Researcher: The target is a glucosamine inositolphosphorylceramide transferase 1 N-terminal domain-containing protein from Sphingomonadales.

Target sequence: MQFRKDIWQPMVVEAPIRQIAEAGTLDGLAMRWLPSARELSFSADPFGLWKNGELHVFFENFDYRTAHGTIGVHVLDNTLNVMESRIVLKEPWHLSYPFVFEWEGDVWMLPEACGSGASTLYRALAFPWTWEPAASITLDVVPIDATLLFAKGSWWMFYAPAGSNLERLTELYLAQAPTPLGPWQPHQGNPFYTDLQGARPGGTAFEMGGQVVLPLQDCRKSYGSGLKLLTIANLGEPSMSASAGSLLTPPPTAAFSDGFHTLSEAGPVTLVDVKRRSPSWKGLAMRPLRSMDRWLGSSVDPARPAWN

Starting minibinder: MAVREFDIRYIRAEIAELEELLPLLEKVHSMARRNGLPDIERQAQDAMNPLQRQLAIDRAMLRALE

Folding the sequences together gives this model.
């Protein structure tokens, strides 16, 4: 039985993503926690969308009892108070990274689902609550943490390959399409960017200063330990180039200082998640407690007090 | 919730859990020793060590936050 657990917690940072990118730090910014997950669960990978004056934060709800992720939503009012929360998408396979976007009057989600062997684009039937499969996306590899951006008159996708554990952290792929439904054309030079343990997507791409910026996870220390920003010049052109900056200074939390792996734009605010590495304390205690309980049961003496 | 306030609440909840579990483990350890059960005594000690360490860390962190 595993006794060490990563516990992710999402936050809303009351600053636009570009302010964070320019400063290189989350220090000094107003921010607040989103709701905690239930016992033996965590909430991670927040992605947000404003609609009708409300902020909808989609997130991975991971449950250690099932070892399985579902997608939830927090609905916040315009003062960032949580009004309602629900689980909105479940599948027989693990779901995470609920990338959401608007297109042609609909709201779409492309969650991470490499365990299904496919990449499924979902459409909201009754936003934000109900979702239906709407398209299957085919690429040069099964994608991990796929991130879409409309820029320069085209749709772009950034993704990691569902390969070895090292490849998933090291190689970054690109594809282009006229619409989010495709046809998606993978870049012939994929992986277009390689950085050992430092190339996995970690949030929303955005335009800044005539370039494209993509948050990347840096996992050299441990999985999800930090984020850096990849700057891509001349996206889609023969002269395309990419370089990463130094690690962002993470949110200033004492209790959740063991990792930081999502940075996603939600209009005037930015969504992040932070990690505490925490054993299951009850799990660690269970073995000696059960061993003593069994010994007391095998010592058939009704006068011997039960331990409790 | 503000960052510091949630940190304090989380650490207090963990302290409470550790303070609930450690006396149970101490009882198991003592009973195992009295009854000559070295495997159970070792299991209890192996569980108590990380819990005791974390309790000390959490108490120090709470003091710094308050």
């Amino acid at each position: 039985m595993q006794f060490r657990k990563d516990i992710w917690q999402p936050m809303v940072v009351e600053a636009p993503i570009r302010q964070i990118a320019e400063a290189g730090t989350l220090d000094g910014l107003a921010m607040r926690w989103l709701p905690s997950a239930r016992e033996l669960s965590f909430s991670a990978d927040p992605f947000g969308l404003w609609k009708n004056g409300e902020l909808h934060v989609f997130f991975e709800n991971f449950d250690y009892r099932t070892a399985h992720g579902t997608i939830g939503v927090h609905v916040l009012d315009n003062t960032l108070n949580v009004m309602e929360s629900r689980i909105v998408l479940k599948e027989p396979w693990h779901l995470s990274y609920p990338f959401v976007f608007e297109w042609e009057g609909d709201v779409w989600m492309l969650p991470e689902a490499c365990g299904s062997g496919a990449s499924t684009l979902y459409r909201a039937l009754a936003f934000p609550w109900t979702w239906e499969p709407a398209a299957s996306i085919t690429l040069d590899v099964v994608p991990i943490d796929a991130t879409l951006l409309f820029a320069k008159g085209s749709w772009w996708m950034f993704y990691a390959p569902a390969g070895s554990n090292l490849e998933r952290l090291t190689e970054l792929y690109l594809a282009q399409a006229p619409t989010p439904l495709g046809p998606w054309q993978p870049h012939q030079g994929n992986p277009f960017y390689t950085d050992l343990q430092g190339a996995r997507p970690g949030g929303t791409a955005f335009e800044m200063g005539g370039q494209v910026v993509l948050p990347l996870q840096d996992c050299r220390k441990s999985y999800g330990s930090g984020l850096k920003l990849l700057t891509i010049a001349n996206l889609g052109e023969p002269s395309m180039s990419a370089s990463a900056g130094s690690l962002l200074t993470p949110p200033p939390t004492a209790a959740f200082s063991d990792g930081f792996h999502t940075l996603s734009e939600a209009g005037p605010v930015t969504l992040v998640d932070v990690k505490r590495r925490s054993p299951s304390w009850k799990g660690l205690a269970m073995r000696p407690l059960r061993s003593m309980d069994r010994w007391l049961g095998s010592s058939v003496d009704p006068a011997r007090p039960a331990w409790n | 919730m503000a960052v510091r306030e949630f940190d304090i609440r989380y650490i207090r909840a963990e302290i409470a859990e550790l303070e609930e579990l450690l006396p149970l483990l101490e009882k198991v350890h003592s009973m195992a020793r009295r009854n000559g059960l070295p495997d159970i005594e070792r299991q209890a000690q192996d569980a108590m060590n990380p819990l005791q360490r974390q309790l000390a860390i959490d108490r120090a962190m709470l003091r710094a936050l308050e």

All structures and binding outcomes here are computed predictions, with no measurements behind them.

The first design is A44Q. The binder's Ala44, in helix 2, only grazes target Pro288. What does glutamine do?

Modeller: Predicted binding is weaker, so the starting design remains the baseline. Gln44 reaches Pro288 properly, but contacts rearrange elsewhere: among the losses, binder Glu14 gives up its hydrogen bond to target Trp281. The longer side chain may disturb how the helices sit.

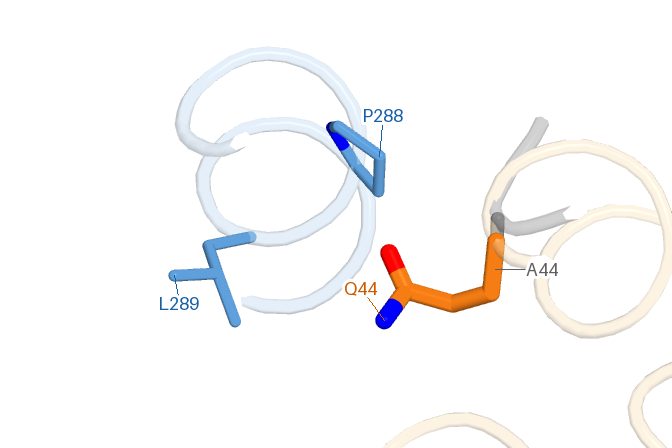
A44Q beside target Pro288 and Leu289, with the old side chain gray, the new one orange and target residues blue. Dashes in these pictures mark polar contacts in a single prediction; the description keeps to bonds found in a majority of the models.

Researcher: What about A2Y+L65W? Near the binder's two ends, Ala2 brushes target Trp33 and Leu65 rests on target Ala254.

Modeller: The pair is expected to hurt. Neither ring finds a new partner, and binder Val3 and Asp7 lose some of their packing. I can't separate the effects of the two swaps.

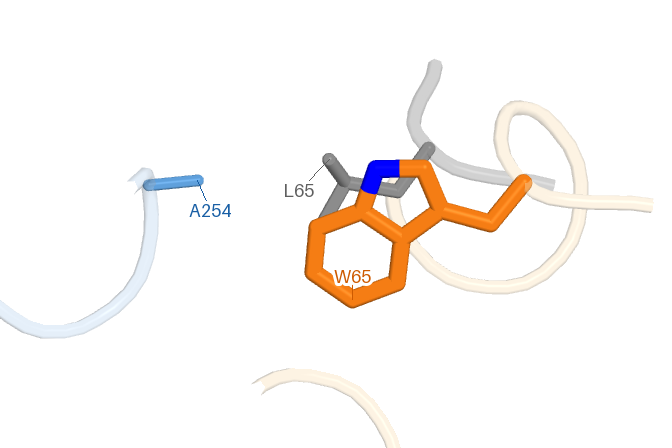
L65W beside target Ala254.

Researcher: In helix 1, the binder's Tyr10 lies against target Phe256 and Arg276. How does Y10I fare?

Modeller: It is expected to be a stronger binder and becomes the baseline. Ile10 keeps both partners and adds target Ala255, while binder Phe6 reaches target Gln9. A compact, branched side chain may fit here more closely, enough to outweigh losing binder Ile11's contact with Ala255 and Asp58's salt bridge to Arg276.

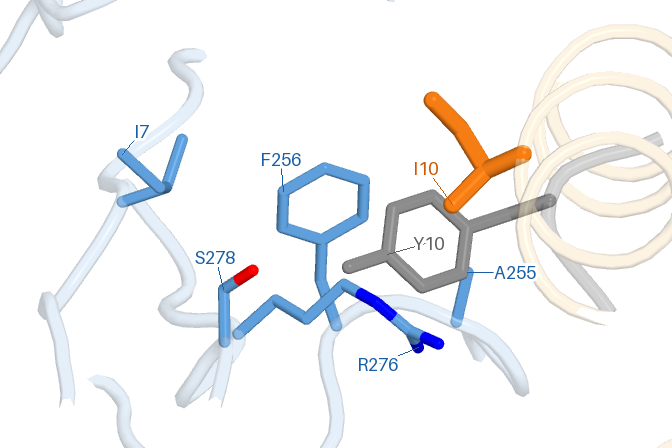
Y10I among target Ile7, Ala255, Phe256, Arg276 and Ser278.

Researcher: Binder Met61, late in helix 2, touches target Ala254. What happens with M61W?

Modeller: That swap is predicted to be very damaging. Tryptophan still touches Ala254, so the contacts don't explain the drop. The rigid ring may be hard to accommodate beside this target loop.

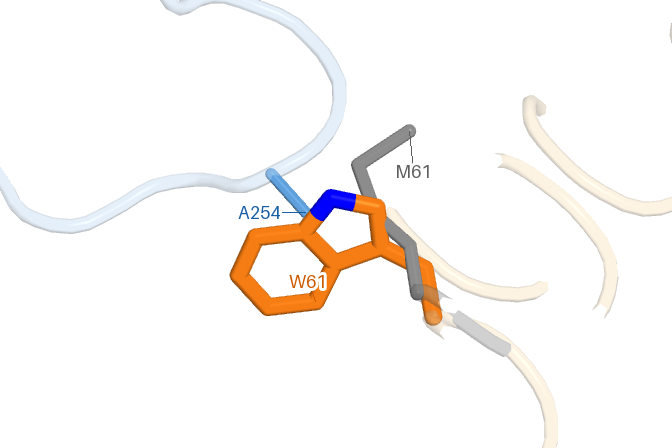
M61W next to target Ala254.

Researcher: And M1W+F6V? Binder Met1 skims target Arg32 and Trp33, while Phe6, in helix 1, sits against target Gln9, Trp33 and Phe256.

Modeller: Predicted binding is much weaker, and the binder moves. Trp1 lands on target Phe42 and Tyr223, Val6 has no consistent partner, and binder Asp7 loses its hydrogen bond to target Thr253. Valine may be too small to span the aromatic patch, though the tryptophan could also be responsible.

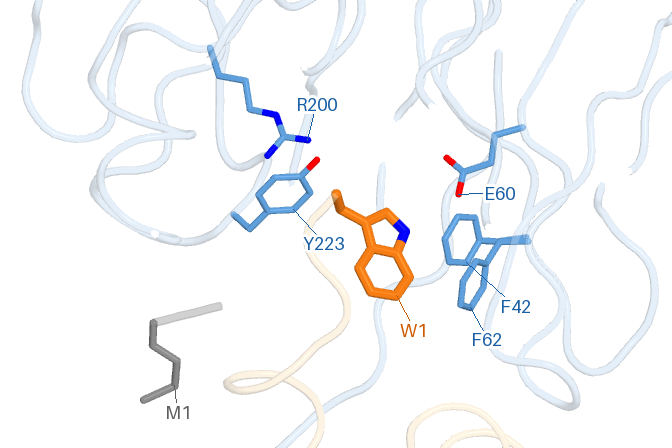
M1W near target Phe42, Glu60, Phe62, Arg200 and Tyr223, with the old binder overlaid on the new pose.

Researcher: The binder's Asp7 nestles against the target loop from Thr253 to Ala255, hydrogen bonding to Thr253 and the backbone of both alanines. What does D7M do?

Modeller: It is expected to hurt badly, and the binder can no longer be placed reliably. Aspartate's carboxylate is well suited to accepting hydrogen bonds from a loop's backbone amides, and methionine offers no real substitute.

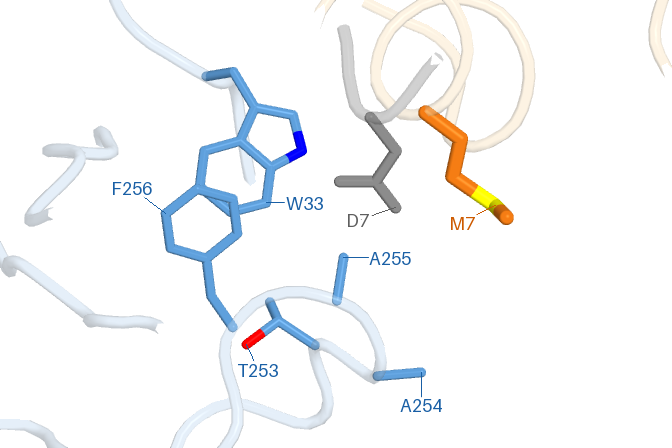
D7M with target Trp33 and the loop from Thr253 to Phe256.

Researcher: How about D7V, replacing that same loop-bound aspartate with something nearer its size?

Modeller: Predicted binding is again far weaker, with no trustworthy placement. Long and short nonpolar replacements fare alike, which suggests that the hydrogen bonds are what matter.

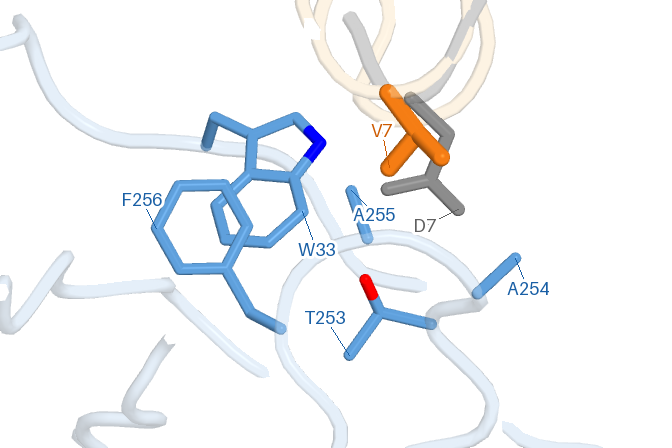
D7V overlaid on the earlier design's pose, beside target Trp33 and Thr253 to Phe256.

Researcher: Toward the end of helix 1, the binder's Met31 contacts target Met292, Leu296 and Trp307. What is the prediction for M31I?

Modeller: It is expected to be a much weaker binder. Ile31 retains only Met292. Both side chains are hydrophobic, but covering this patch probably takes methionine's length and flexibility.

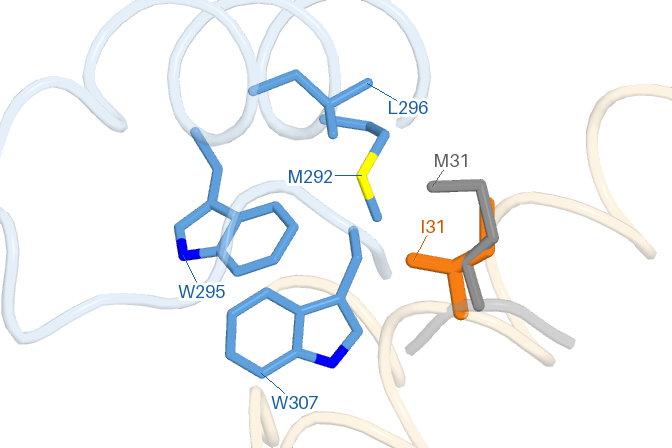
Binder swap M31I facing target Met292, Trp295, Leu296 and Trp307.

Researcher: The baseline's Ile10 touches target Ala255, Phe256 and Arg276. What follows from I10L?

Modeller: The swap is predicted to be very harmful. The binder repositions, Leu10 has no lasting target contact, and binder Val3 and Phe6 lose packing. Tyrosine holds this site and isoleucine does better, yet its isomer leaves it, so exact shape seems to matter more than hydrophobicity alone.

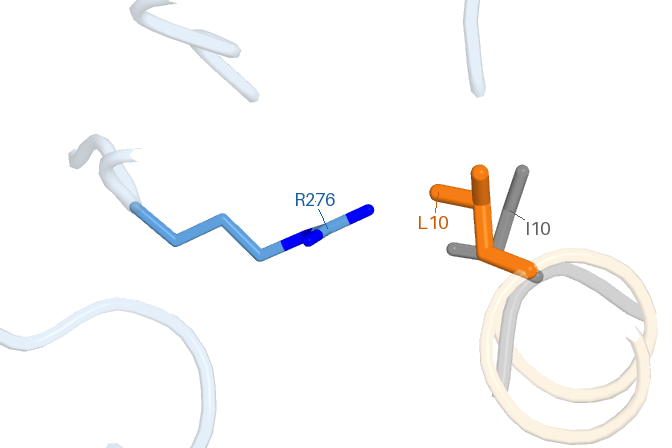
I10L near target Arg276, with the old binder superimposed on the new pose.

Researcher: Consider E17G+L51I. Binder Glu17 leans on target Trp281 from helix 1, and Leu51 meets Trp281 and Leu284 from helix 2. What changes?

Modeller: The pair is predicted to be tolerated, with binding about the same, so the baseline stays. Gly17 loses its contact and Ile51 keeps only Trp281, but binder Ala47 and Pro50 pick up Leu284, which may compensate.

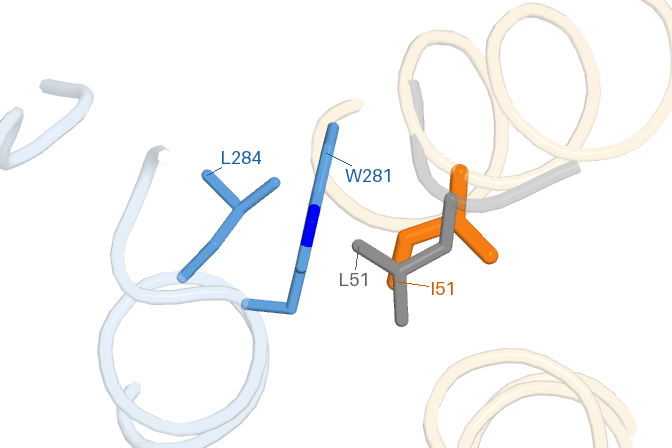
L51I beside target Trp281 and Leu284.

Researcher: And E17F alone, exchanging the glutamate beside target Trp281 for an aromatic ring?

Modeller: Predicted binding is weaker. Phe17 touches Trp281 and target Phe3, but the binder sits differently, and its Val3 leaves target Met31 and Thr253. New contacts form, including a salt bridge from binder Glu14 to target Lys5, yet they apparently don't repay the losses.

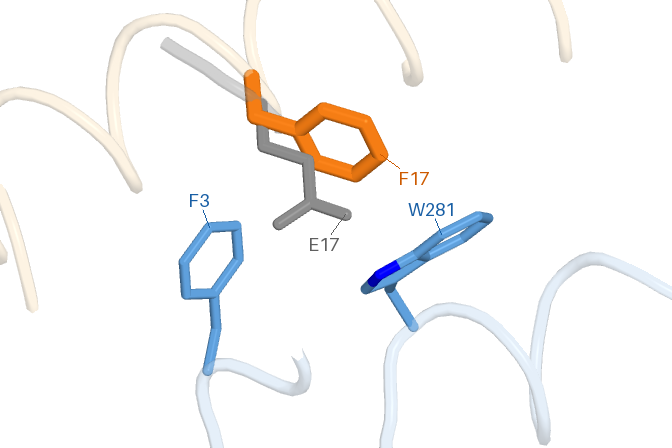
E17F with target Phe3 and Trp281, the old binder overlaid on the new pose.

Researcher: How does M1Y+Q43S do? Binder Met1 lightly touches target Arg32 and Trp33. Gln43, in helix 2, lies along target Arg287 and Pro288 and hydrogen bonds to Ser291.

Modeller: Together they are predicted to be highly damaging. Ser43 keeps only Pro288, while Tyr1 merely brushes target Met31, which binder Val3 no longer holds. Serine is probably too short for glutamine's hydrogen bond, but either swap could drive the result.

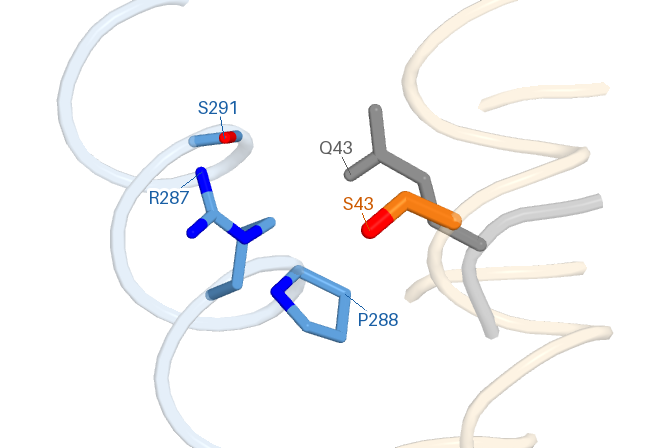
Q43S opposite target Arg287, Pro288 and Ser291.

Researcher: Nearby, the binder's Ile40 sits against target Ser291 and Met292. What about I40Q?

Modeller: It is expected to be a weaker binder. Gln40 hydrogen bonds to Ser291 but gives up the packing, and binder Val28 and Gln43 lose contact with target Pro288 and Arg287, respectively. The polar bond seems a poor trade for nonpolar cover over Met292.

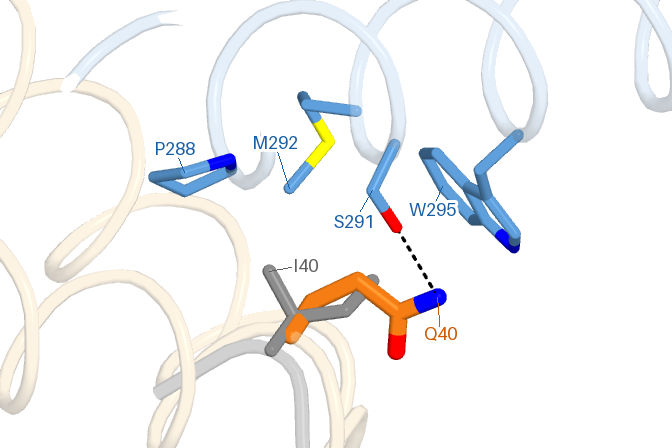
I40Q among target Pro288, Ser291, Met292 and Trp295.

Researcher: What do you make of A2T+L51M? Binder Ala2 grazes target Trp33, and Leu51 contacts target Trp281 and Leu284.

Modeller: The pair is predicted to be helpful and is carried forward as the baseline. Met51 keeps both partners and extends to target Ala285, while binder Ala47 gains Leu284. Thr2 still only skims Trp33. Methionine's reach is a plausible reason, but no design tests either swap alone.

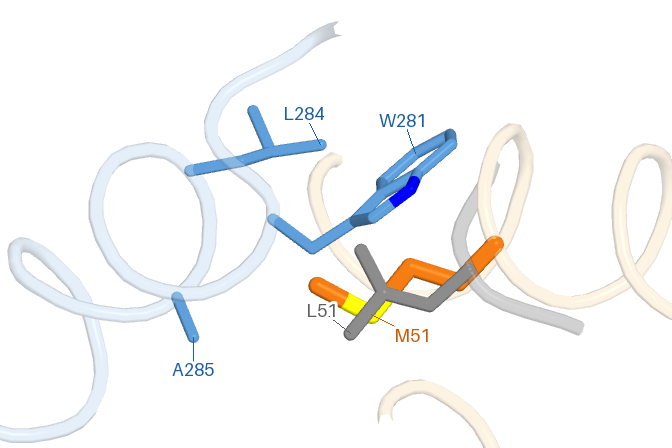
L51M against target Trp281, Leu284 and Ala285.

Researcher: In helix 1, binder Leu25 rests on target Ala285 and Pro288. What does L25Y bring?

Modeller: Predicted binding is much weaker, although Tyr25 keeps those contacts, adds target Leu289 and hydrogen bonds to Ala285's backbone. The contacts don't account for that. Perhaps the ring is too bulky so close to the target helix.

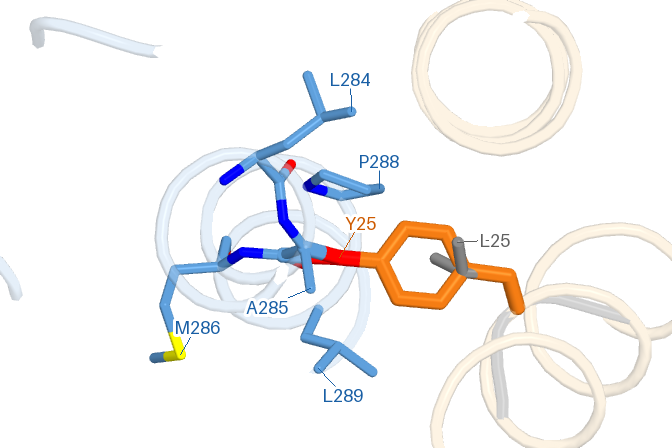
L25Y along target Leu284, Ala285, Met286, Pro288 and Leu289.

Researcher: And L25K+I40V? These replace the binder's leucine on target Ala285 and Pro288, and its isoleucine on target Ser291 and Met292.

Modeller: They are expected to hurt severely, and the modelled arrangement becomes unreliable. Lysine would bring a charge onto a nonpolar surface, and valine would cover less than isoleucine. Their separate contributions are unknown.

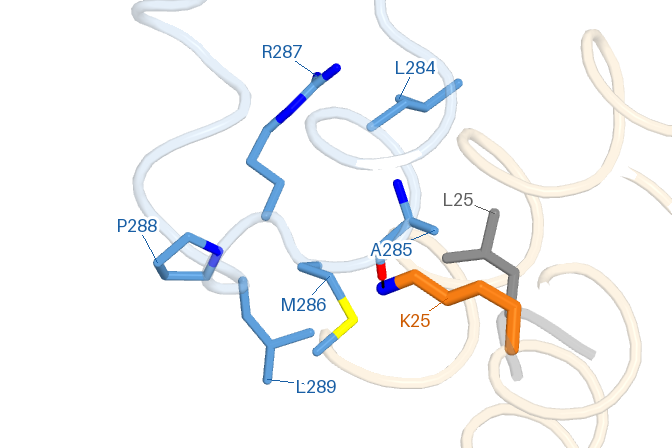
L25K beside the target stretch from Leu284 to Leu289.

Researcher: At the start of helix 1, binder Val3 contacts target Met31 and Thr253. How does V3P fare?

Modeller: It is predicted to be very harmful. Pro3 only brushes target Met31 and Trp33 and no longer reaches Thr253. Proline often suits the start of a helix, but its ring folds back onto the backbone and probably can't fill valine's space.

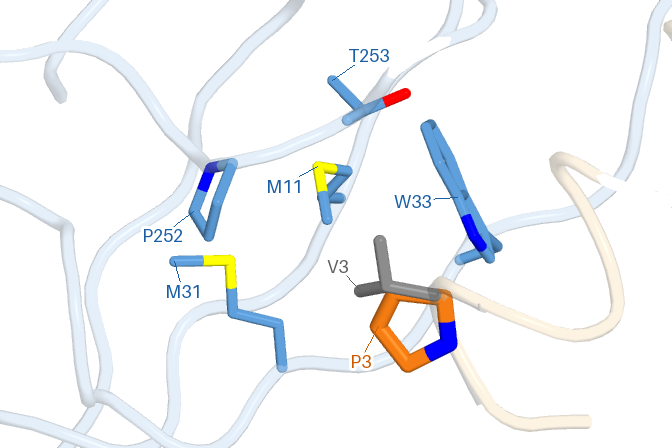
V3P near target Met11, Met31, Trp33, Pro252 and Thr253.

Researcher: Which design is best overall?

Modeller: The one carrying A2T+Y10I+L51M. Its predicted binding is much stronger than the starting design's, and its interface is modelled with confidence.

Final sequence: MTVREFDIRIIRAEIAELEELLPLLEKVHSMARRNGLPDIERQAQDAMNPMQRQLAIDRAMLRALE

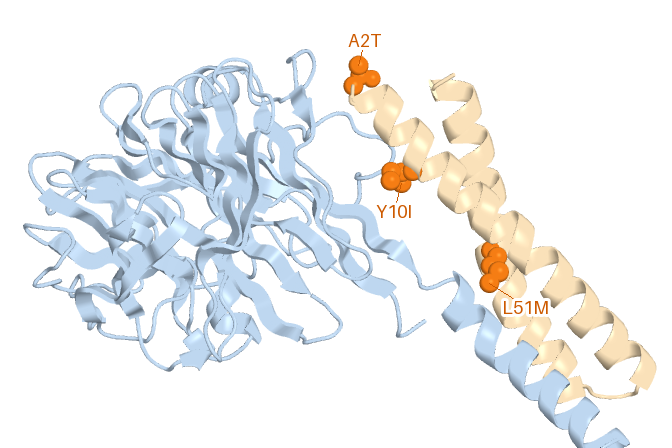
The final complex, with the target pale blue, the binder pale orange and side chains that differ from the start as orange spheres.

Researcher: What does this target want from a binder?

Modeller: The predictions favor a close fit in two regions. Around the target's Thr253 to Phe256 loop and neighboring strands, they favor the binder's Asp7 for hydrogen bonding, with valine at position 3 and isoleucine at 10 for shape. The best design also keeps aromatic Phe6 against target Trp33 and Phe256, and Glu14 in a salt bridge with target Arg276.

Along the target helix from Trp281 to Leu296, they favor nonpolar binder side chains of the right reach: Leu25, Met31, Ile40 and probably Met51. Binder Leu18 and Leu21 help cover Trp281, and Gln43 supplies a hydrogen bond to target Ser291, though none of these is changed on its own.

The predictions disfavor nonpolar replacements for binder Asp7, proline at 3, leucine at 10, isoleucine at 31, glutamine at 40 or 44, and large rings at 17, 25 or 61. Extra contacts alone are a poor guide: the favored swaps refine the fit while leaving the binder seated in both regions.